Changing a Minibinder Against an SRPBCC Family Protein

The target was an SRPBCC family protein from Bacteroidota.

Target sequence: MSNTNYFKELQIAVSPNVVFKVITTEIDKWWTVHSNVANKLNDRLTVRFGETTVKEMLITELEENQNLTWKVTKAFIDIKELSKKDEWVNTEIKWTIKATDKGSQINFVHIGLTSEFECYNACKGGWNFFLNSLKQYLETGKGNPYIPE

Starting binder sequence: SFEEEERRSRKLTPELRDAIEEAGDKLSPLIMPFARMVLRRGERGELNAEMLEAVVEMMEILIAQ

All structures and binding outcomes below were computed predictions, not laboratory measurements.

The first design combined L47I, in a loop, with A54S and E57D, in helix 3. It was predicted to perform about as well against the target as the starting binder, which remained the incumbent. Neither could be placed reliably on the target, so there were no contacts to compare.

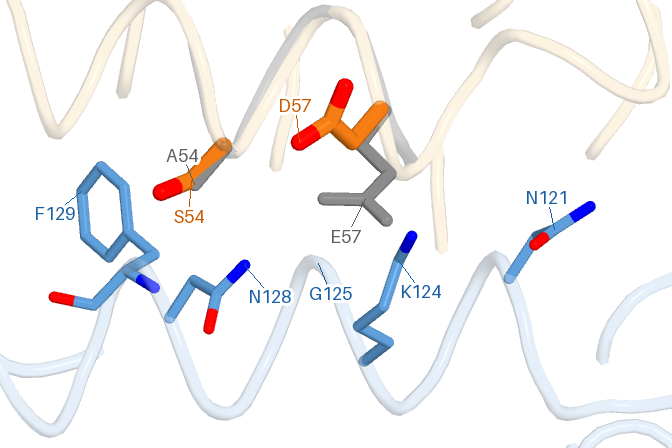
A54S and E57D near target Asn121, Lys124 and Asn128, with old side chains gray, new ones orange and target residues blue. These views use one predicted model apiece and draw its polar contacts as dashes; the text goes by what most predictions agree on, which may be fewer bonds.

With E57D alone, the complex was expected to form about as readily as the incumbent's. The change shortened the side chain while preserving its negative charge. The binder's placement stayed uncertain, and the change was not kept.

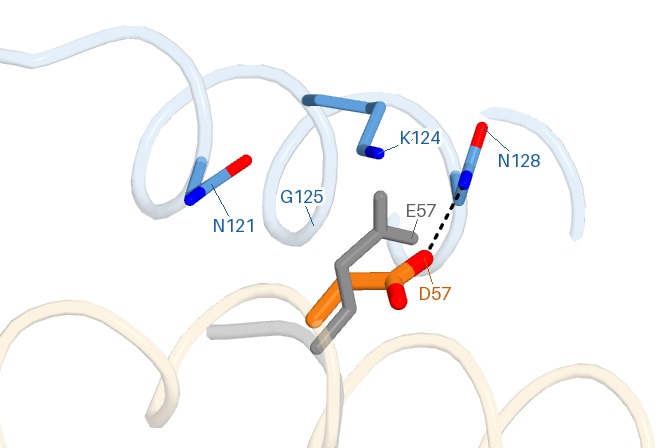
E57D with target Asn121, Lys124, Gly125 and Asn128.

Binding was next evaluated for E46P, which was predicted to hurt it. Proline restricts the backbone and may have suited the loop between helices 2 and 3 poorly, but neither form had a dependable binding mode to explain the result.

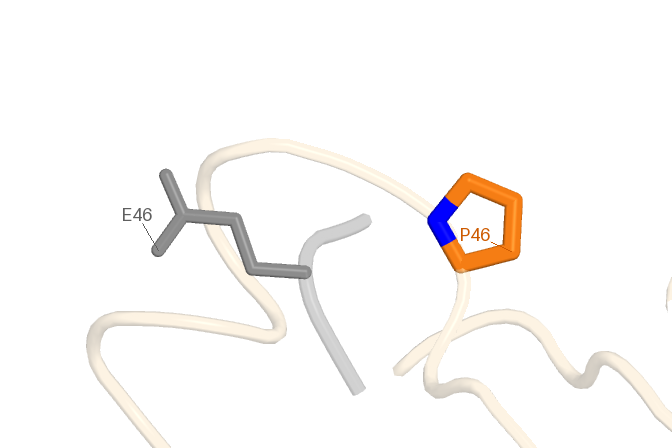
E46P, with the old binder laid onto the new pose and no target residue close enough to draw.

The design carrying D25G and I61K was modelled as binding far more favorably and became the incumbent. A well-defined complex now emerged. On helix 3, the binder's Lys61 packed against target Asn121, despite lying near the like charge of target Lys124. The binder's Gly25, in a loop, made no lasting contact, although glycine's flexibility may have helped that loop settle. Neither change could be credited separately.

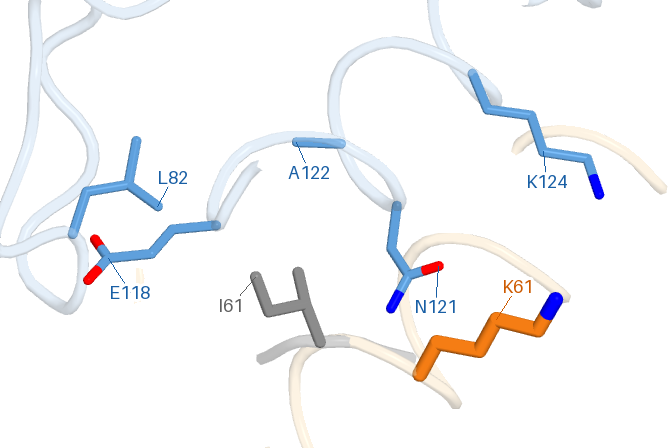
I61K with target Glu118, Asn121, Ala122 and Lys124.

Pairing R41F with E50R gave a large predicted loss of affinity. The binder's Arg41, on helix 2, had hydrogen-bonded to target Asn144 and the backbone of Pro145, whereas phenylalanine, lacking side-chain donors, only rested on Asn144. On helix 3, Arg50 kept the packing of Glu50 against target Asn132 and added a hydrogen bond. Elsewhere, binder Phe34 left target Tyr146. The lost arginine bonds were a plausible cause, though the charge reversal at position 50 may also have contributed.

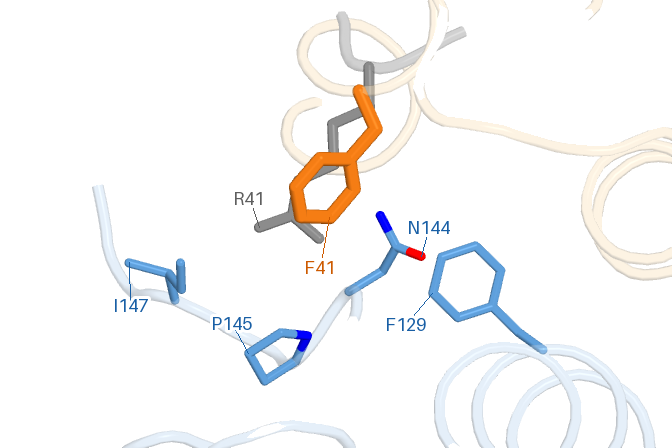
R41F with target Phe129, Asn144, Pro145 and Ile147.

Judged against the incumbent, the N48L design had a far looser predicted hold. The binder's Asn48 had only grazed target Gln136, yet with leucine the binder no longer docked reliably. So faint a contact did not explain the loss. Asparagine often caps the start of a helix, and it may have done so here, just ahead of helix 3.

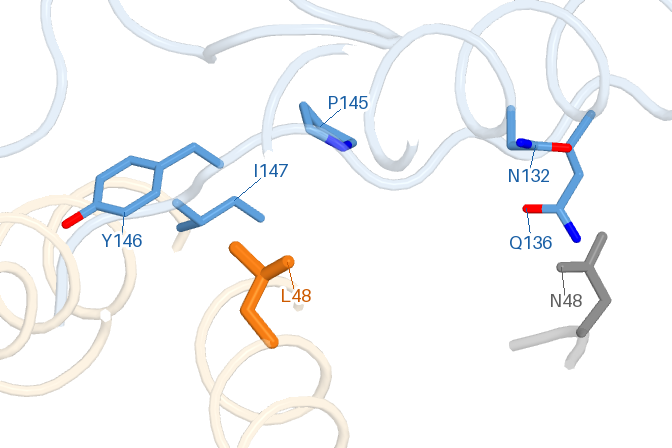
N48L laid onto the earlier design's pose, near target Asn132 and Gln136.

E46P, now made in the incumbent carrying Gly25 and Lys61, was predicted to perform far worse against the target. The binder's Glu46 had lightly brushed target Gln136, Lys142 and Asn144, and with proline the complex became uncertain. Both results at this position suggested that the loop needed a backbone shape or amide hydrogen that proline could not supply.

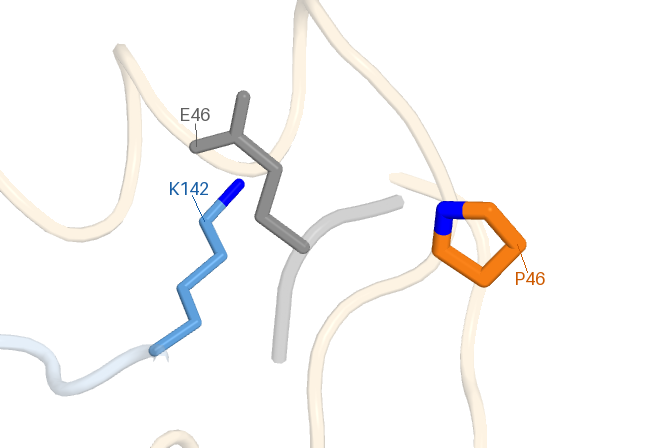
E46P laid onto the earlier design's pose, near target Lys142.

With L30H and R41Y, both on helix 2, the complex was expected to form less readily. The binder's Leu30 had packed on target Thr53 and Ile79 and made a backbone hydrogen bond with Asp78. The more polar histidine merely lay against Asp78. Tyr41 packed on target Asn144 and Pro145 and preserved the hydrogen bond to the Pro145 backbone, but not that to Asn144. The backbone bond between binder Ser28 and target Lys80 also disappeared. Either change could have been responsible.

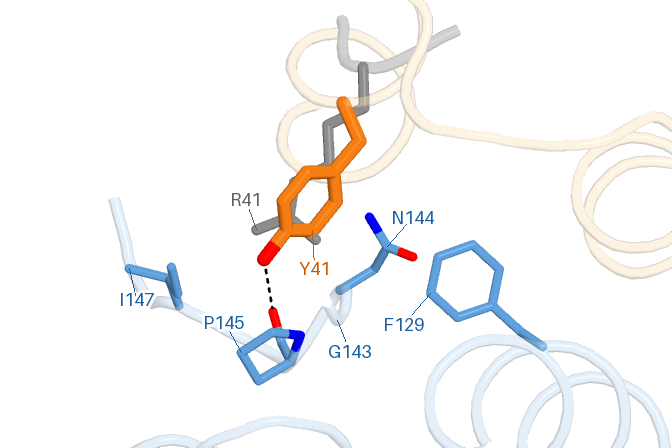
R41Y with target Phe129, Asn144, Pro145 and Ile147.

When E50I was evaluated, it was predicted to hurt binding greatly. Isoleucine packed on target Asn132 as glutamate had, and binder Asn48 gained a hydrogen bond to the same residue, but the distant Ser28 bond to target Lys80 was lost. The local contacts offered little explanation. A branched, nonpolar side chain may have suited both the helix and its polar neighbor poorly.

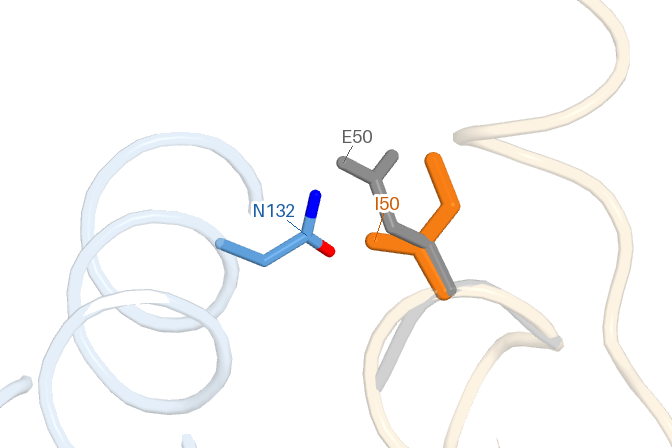
E50I with target Asn132.

The design with P29I and R41E was modelled as binding far less favorably, and it had no trustworthy placement. The binder's Pro29, just before helix 2, had packed on target Asp78 and probably stiffened its loop. Glutamate at position 41 could not donate the hydrogen bonds that arginine had made to target Asn144 and Pro145. The two effects could not be separated.

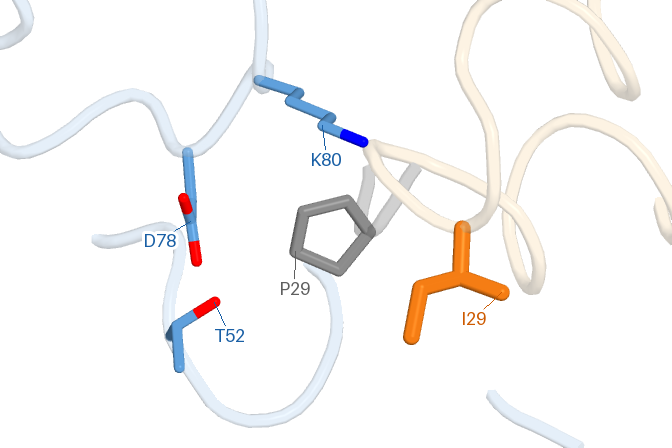
P29I laid onto the earlier design's pose, near target Thr52, Asp78 and Lys80.

Combining L30F, L47N and E60N brought a large predicted drop in affinity and left the binding mode unresolved. Phenylalanine may have been too bulky where binder Leu30 had met target Thr53 and Ile79. Asparagine replaced the hydrophobic Leu47, which had packed on target Phe129 and Asn144. The binder's Glu60 had made no persistent contact, making the leucine changes the likelier, though unproven, causes.

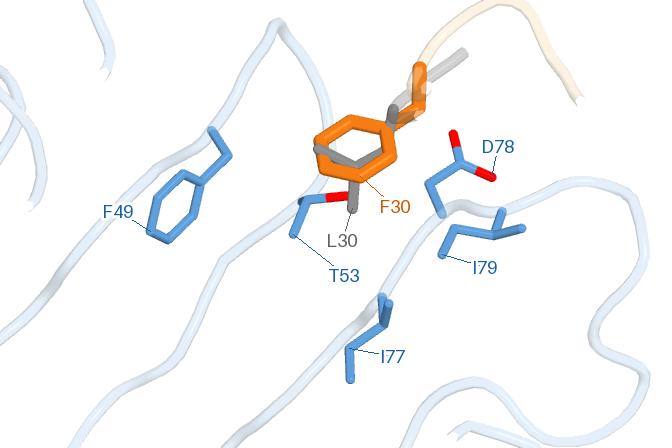
L30F with target Phe49, Thr53, Asp78 and Ile79.

With F34Y and E50D, the predicted hold was far looser than the incumbent's, and again no clear complex emerged. The binder's Phe34, on helix 2, had sat against target Phe129, Phe130 and Tyr146, an aromatic cluster where an added hydroxyl might have been costly to bury. Aspartate at position 50 kept the charge but shortened the reach toward target Asn132. Neither change was tested alone.

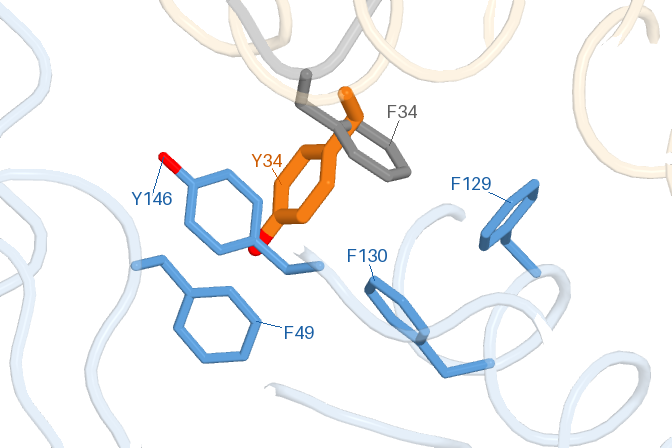
F34Y with target Phe49, Phe129, Phe130 and Tyr146.

The V38A design was predicted to perform better against the target and became the incumbent. On helix 2, Val38 had packed on target Phe129, which alanine scarcely reached. Binder Met37 now packed there, Leu30 gained target Phe49, and Gln65 hydrogen-bonded to the backbone of target Glu118, while Arg41 lost its bond to target Asn144. The benefit seemed to come from a resettling of the interface rather than from alanine's own contact.

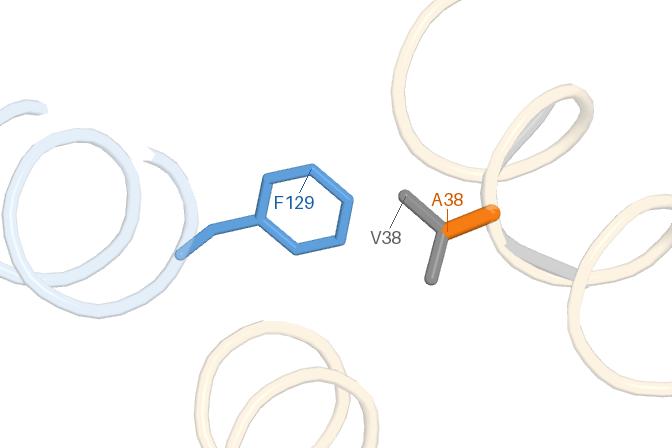
V38A with target Phe129.

With T13V, P14V and A38V, the complex was expected to form more readily, and this design became the incumbent. The restored Val38 packed on target Phe129 again, Met37 withdrew from it, and binder Met51 gained target Gln136. Binder Arg40 lost a salt bridge to target Glu149. Positions 13 and 14, in helix 1, made no lasting target contact before or after. Since only these positions distinguished this design from the earlier Val38 incumbent, the pair probably helped indirectly, perhaps because removing proline steadied the helix.

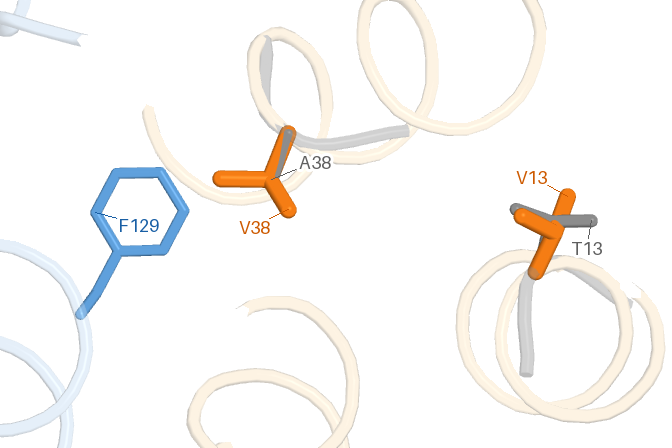
A38V and T13V, with target Phe129.

Binding was then evaluated for R41V, N48Y and A54W, which together were predicted to weaken it sharply. Val41 packed on target Phe129 and Asn144 but gave up arginine's hydrogen bond to the Pro145 backbone. Tyr48 lost the bond that Asn48 had been making to target Asn132. Ala54 had rested on target Asn128, whereas the much larger tryptophan lay against Lys124. Binder Leu27, Ser28 and Leu30 also lost their backbone bonds to the target, suggesting a shift of the whole binder that no single change could be blamed for.

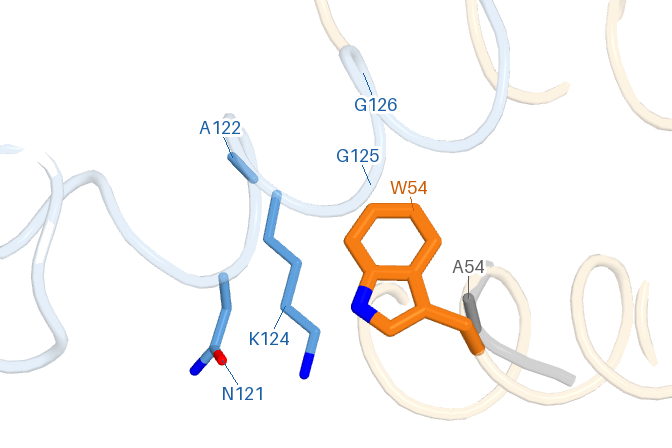
A54W, with the old binder laid onto the new pose, near target Asn121, Lys124 and Gly125.

The V55W design was modelled as binding far less favorably than the incumbent. Like valine, tryptophan packed from helix 3 onto target Phe129. However, binder Leu27 and Ser28 lost their backbone bonds to target Glu81 and Lys80, and Pro29 left target Asp78. The large ring probably pushed the binder out of position, so that a contact preserved locally came at a cost elsewhere.

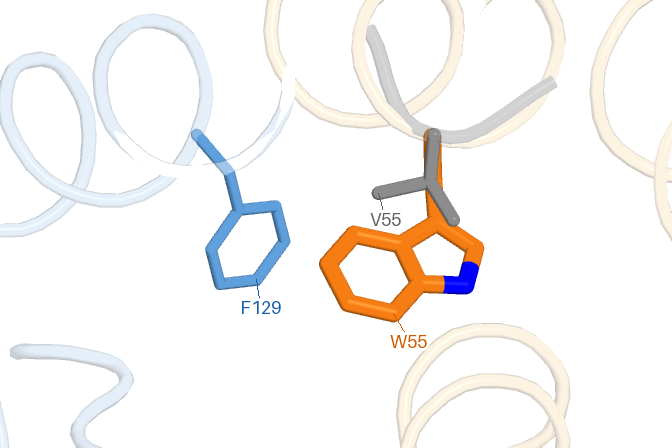
V55W with target Phe129.

Together, L27I, A54S and M58I gave a predicted loss of affinity. The binder's Leu27 had made a backbone hydrogen bond to target Glu81, which Ile27 hardly touched. Ser54 packed on target Gly125 instead of Asn128, while Ile58 met target Ala122 and Gly125 as methionine had. Despite new polar contacts, including a salt bridge from binder Glu50 to target Lys8, Ser28 lost its bond to target Lys80 and Leu62 left target Asn121 and Ala122. Branching close to the backbone at positions 27 and 58 may have disturbed the fit, but no change was isolated.

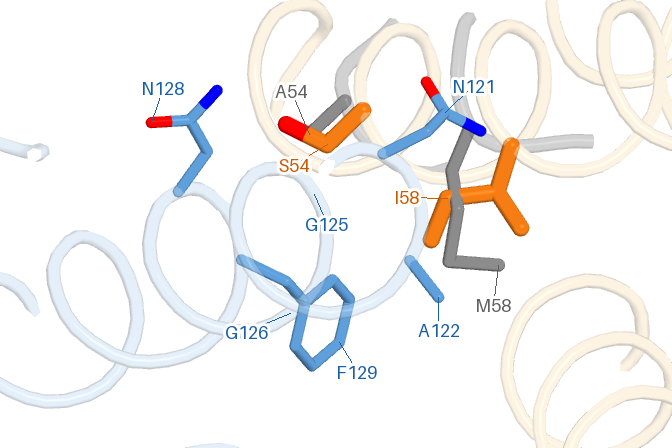
M58I and A54S with target Ala122, Gly125, Asn128 and Phe129.

The best design overall carried T13V, P14V, D25G and I61K, with valine restored at position 38. It had a confidently modelled interface and was predicted to bind far better than the starting binder.

Final binder sequence: SFEEEERRSRKLVVELRDAIEEAGGKLSPLIMPFARMVLRRGERGELNAEMLEAVVEMMEKLIAQ

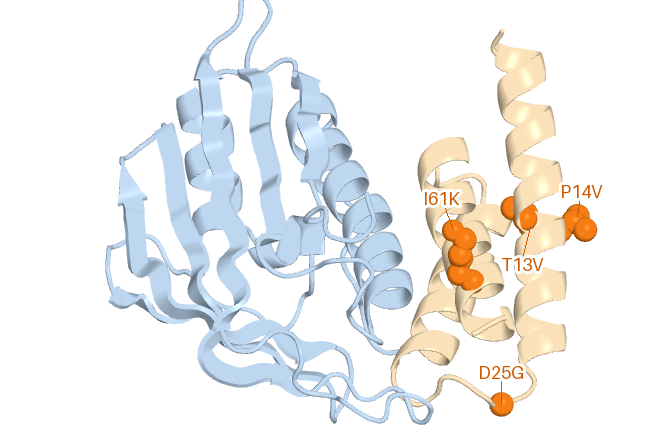
The final complex, with the target pale blue, the binder pale orange and side chains that differ from the start as orange spheres.

The predictions favored a hydrophobic center on target Phe129, formed by binder Phe34, Val38, Leu47, Met51 and Val55, with Phe34 also reaching target Phe130 and Tyr146. Modest size suited this center: position 38 accepted alanine or valine, whereas tryptophan at 55 fared badly. Along the target helix, the favored binder placed a small Ala54 against Asn128, Met58 against Ala122 and Gly125, and Lys61 and Leu62 against Asn121.

At one edge, the predictions favored binder residues 27 to 30 making backbone hydrogen bonds with target Asp78, Lys80 and Glu81, while Leu30 packed on target Phe49, Thr53 and Ile79. Every design that lost the bond from Ser28 to target Lys80 had weaker predicted binding. Elsewhere they favored polar side chains, with Arg41 donating a hydrogen bond to the backbone of target Pro145, and Asn48 and Glu50 bonding to target Asn132. They also favored keeping Gly25 with Lys61 and Val13 with Val14, each supported only as a pair.

The clearest choices to avoid, each predicted to be harmful alone, were proline at 46, leucine at 48, isoleucine at 50 and tryptophan at 55. Replacing Leu30, Phe34 or Arg41 was also disfavored, though only ever alongside other changes.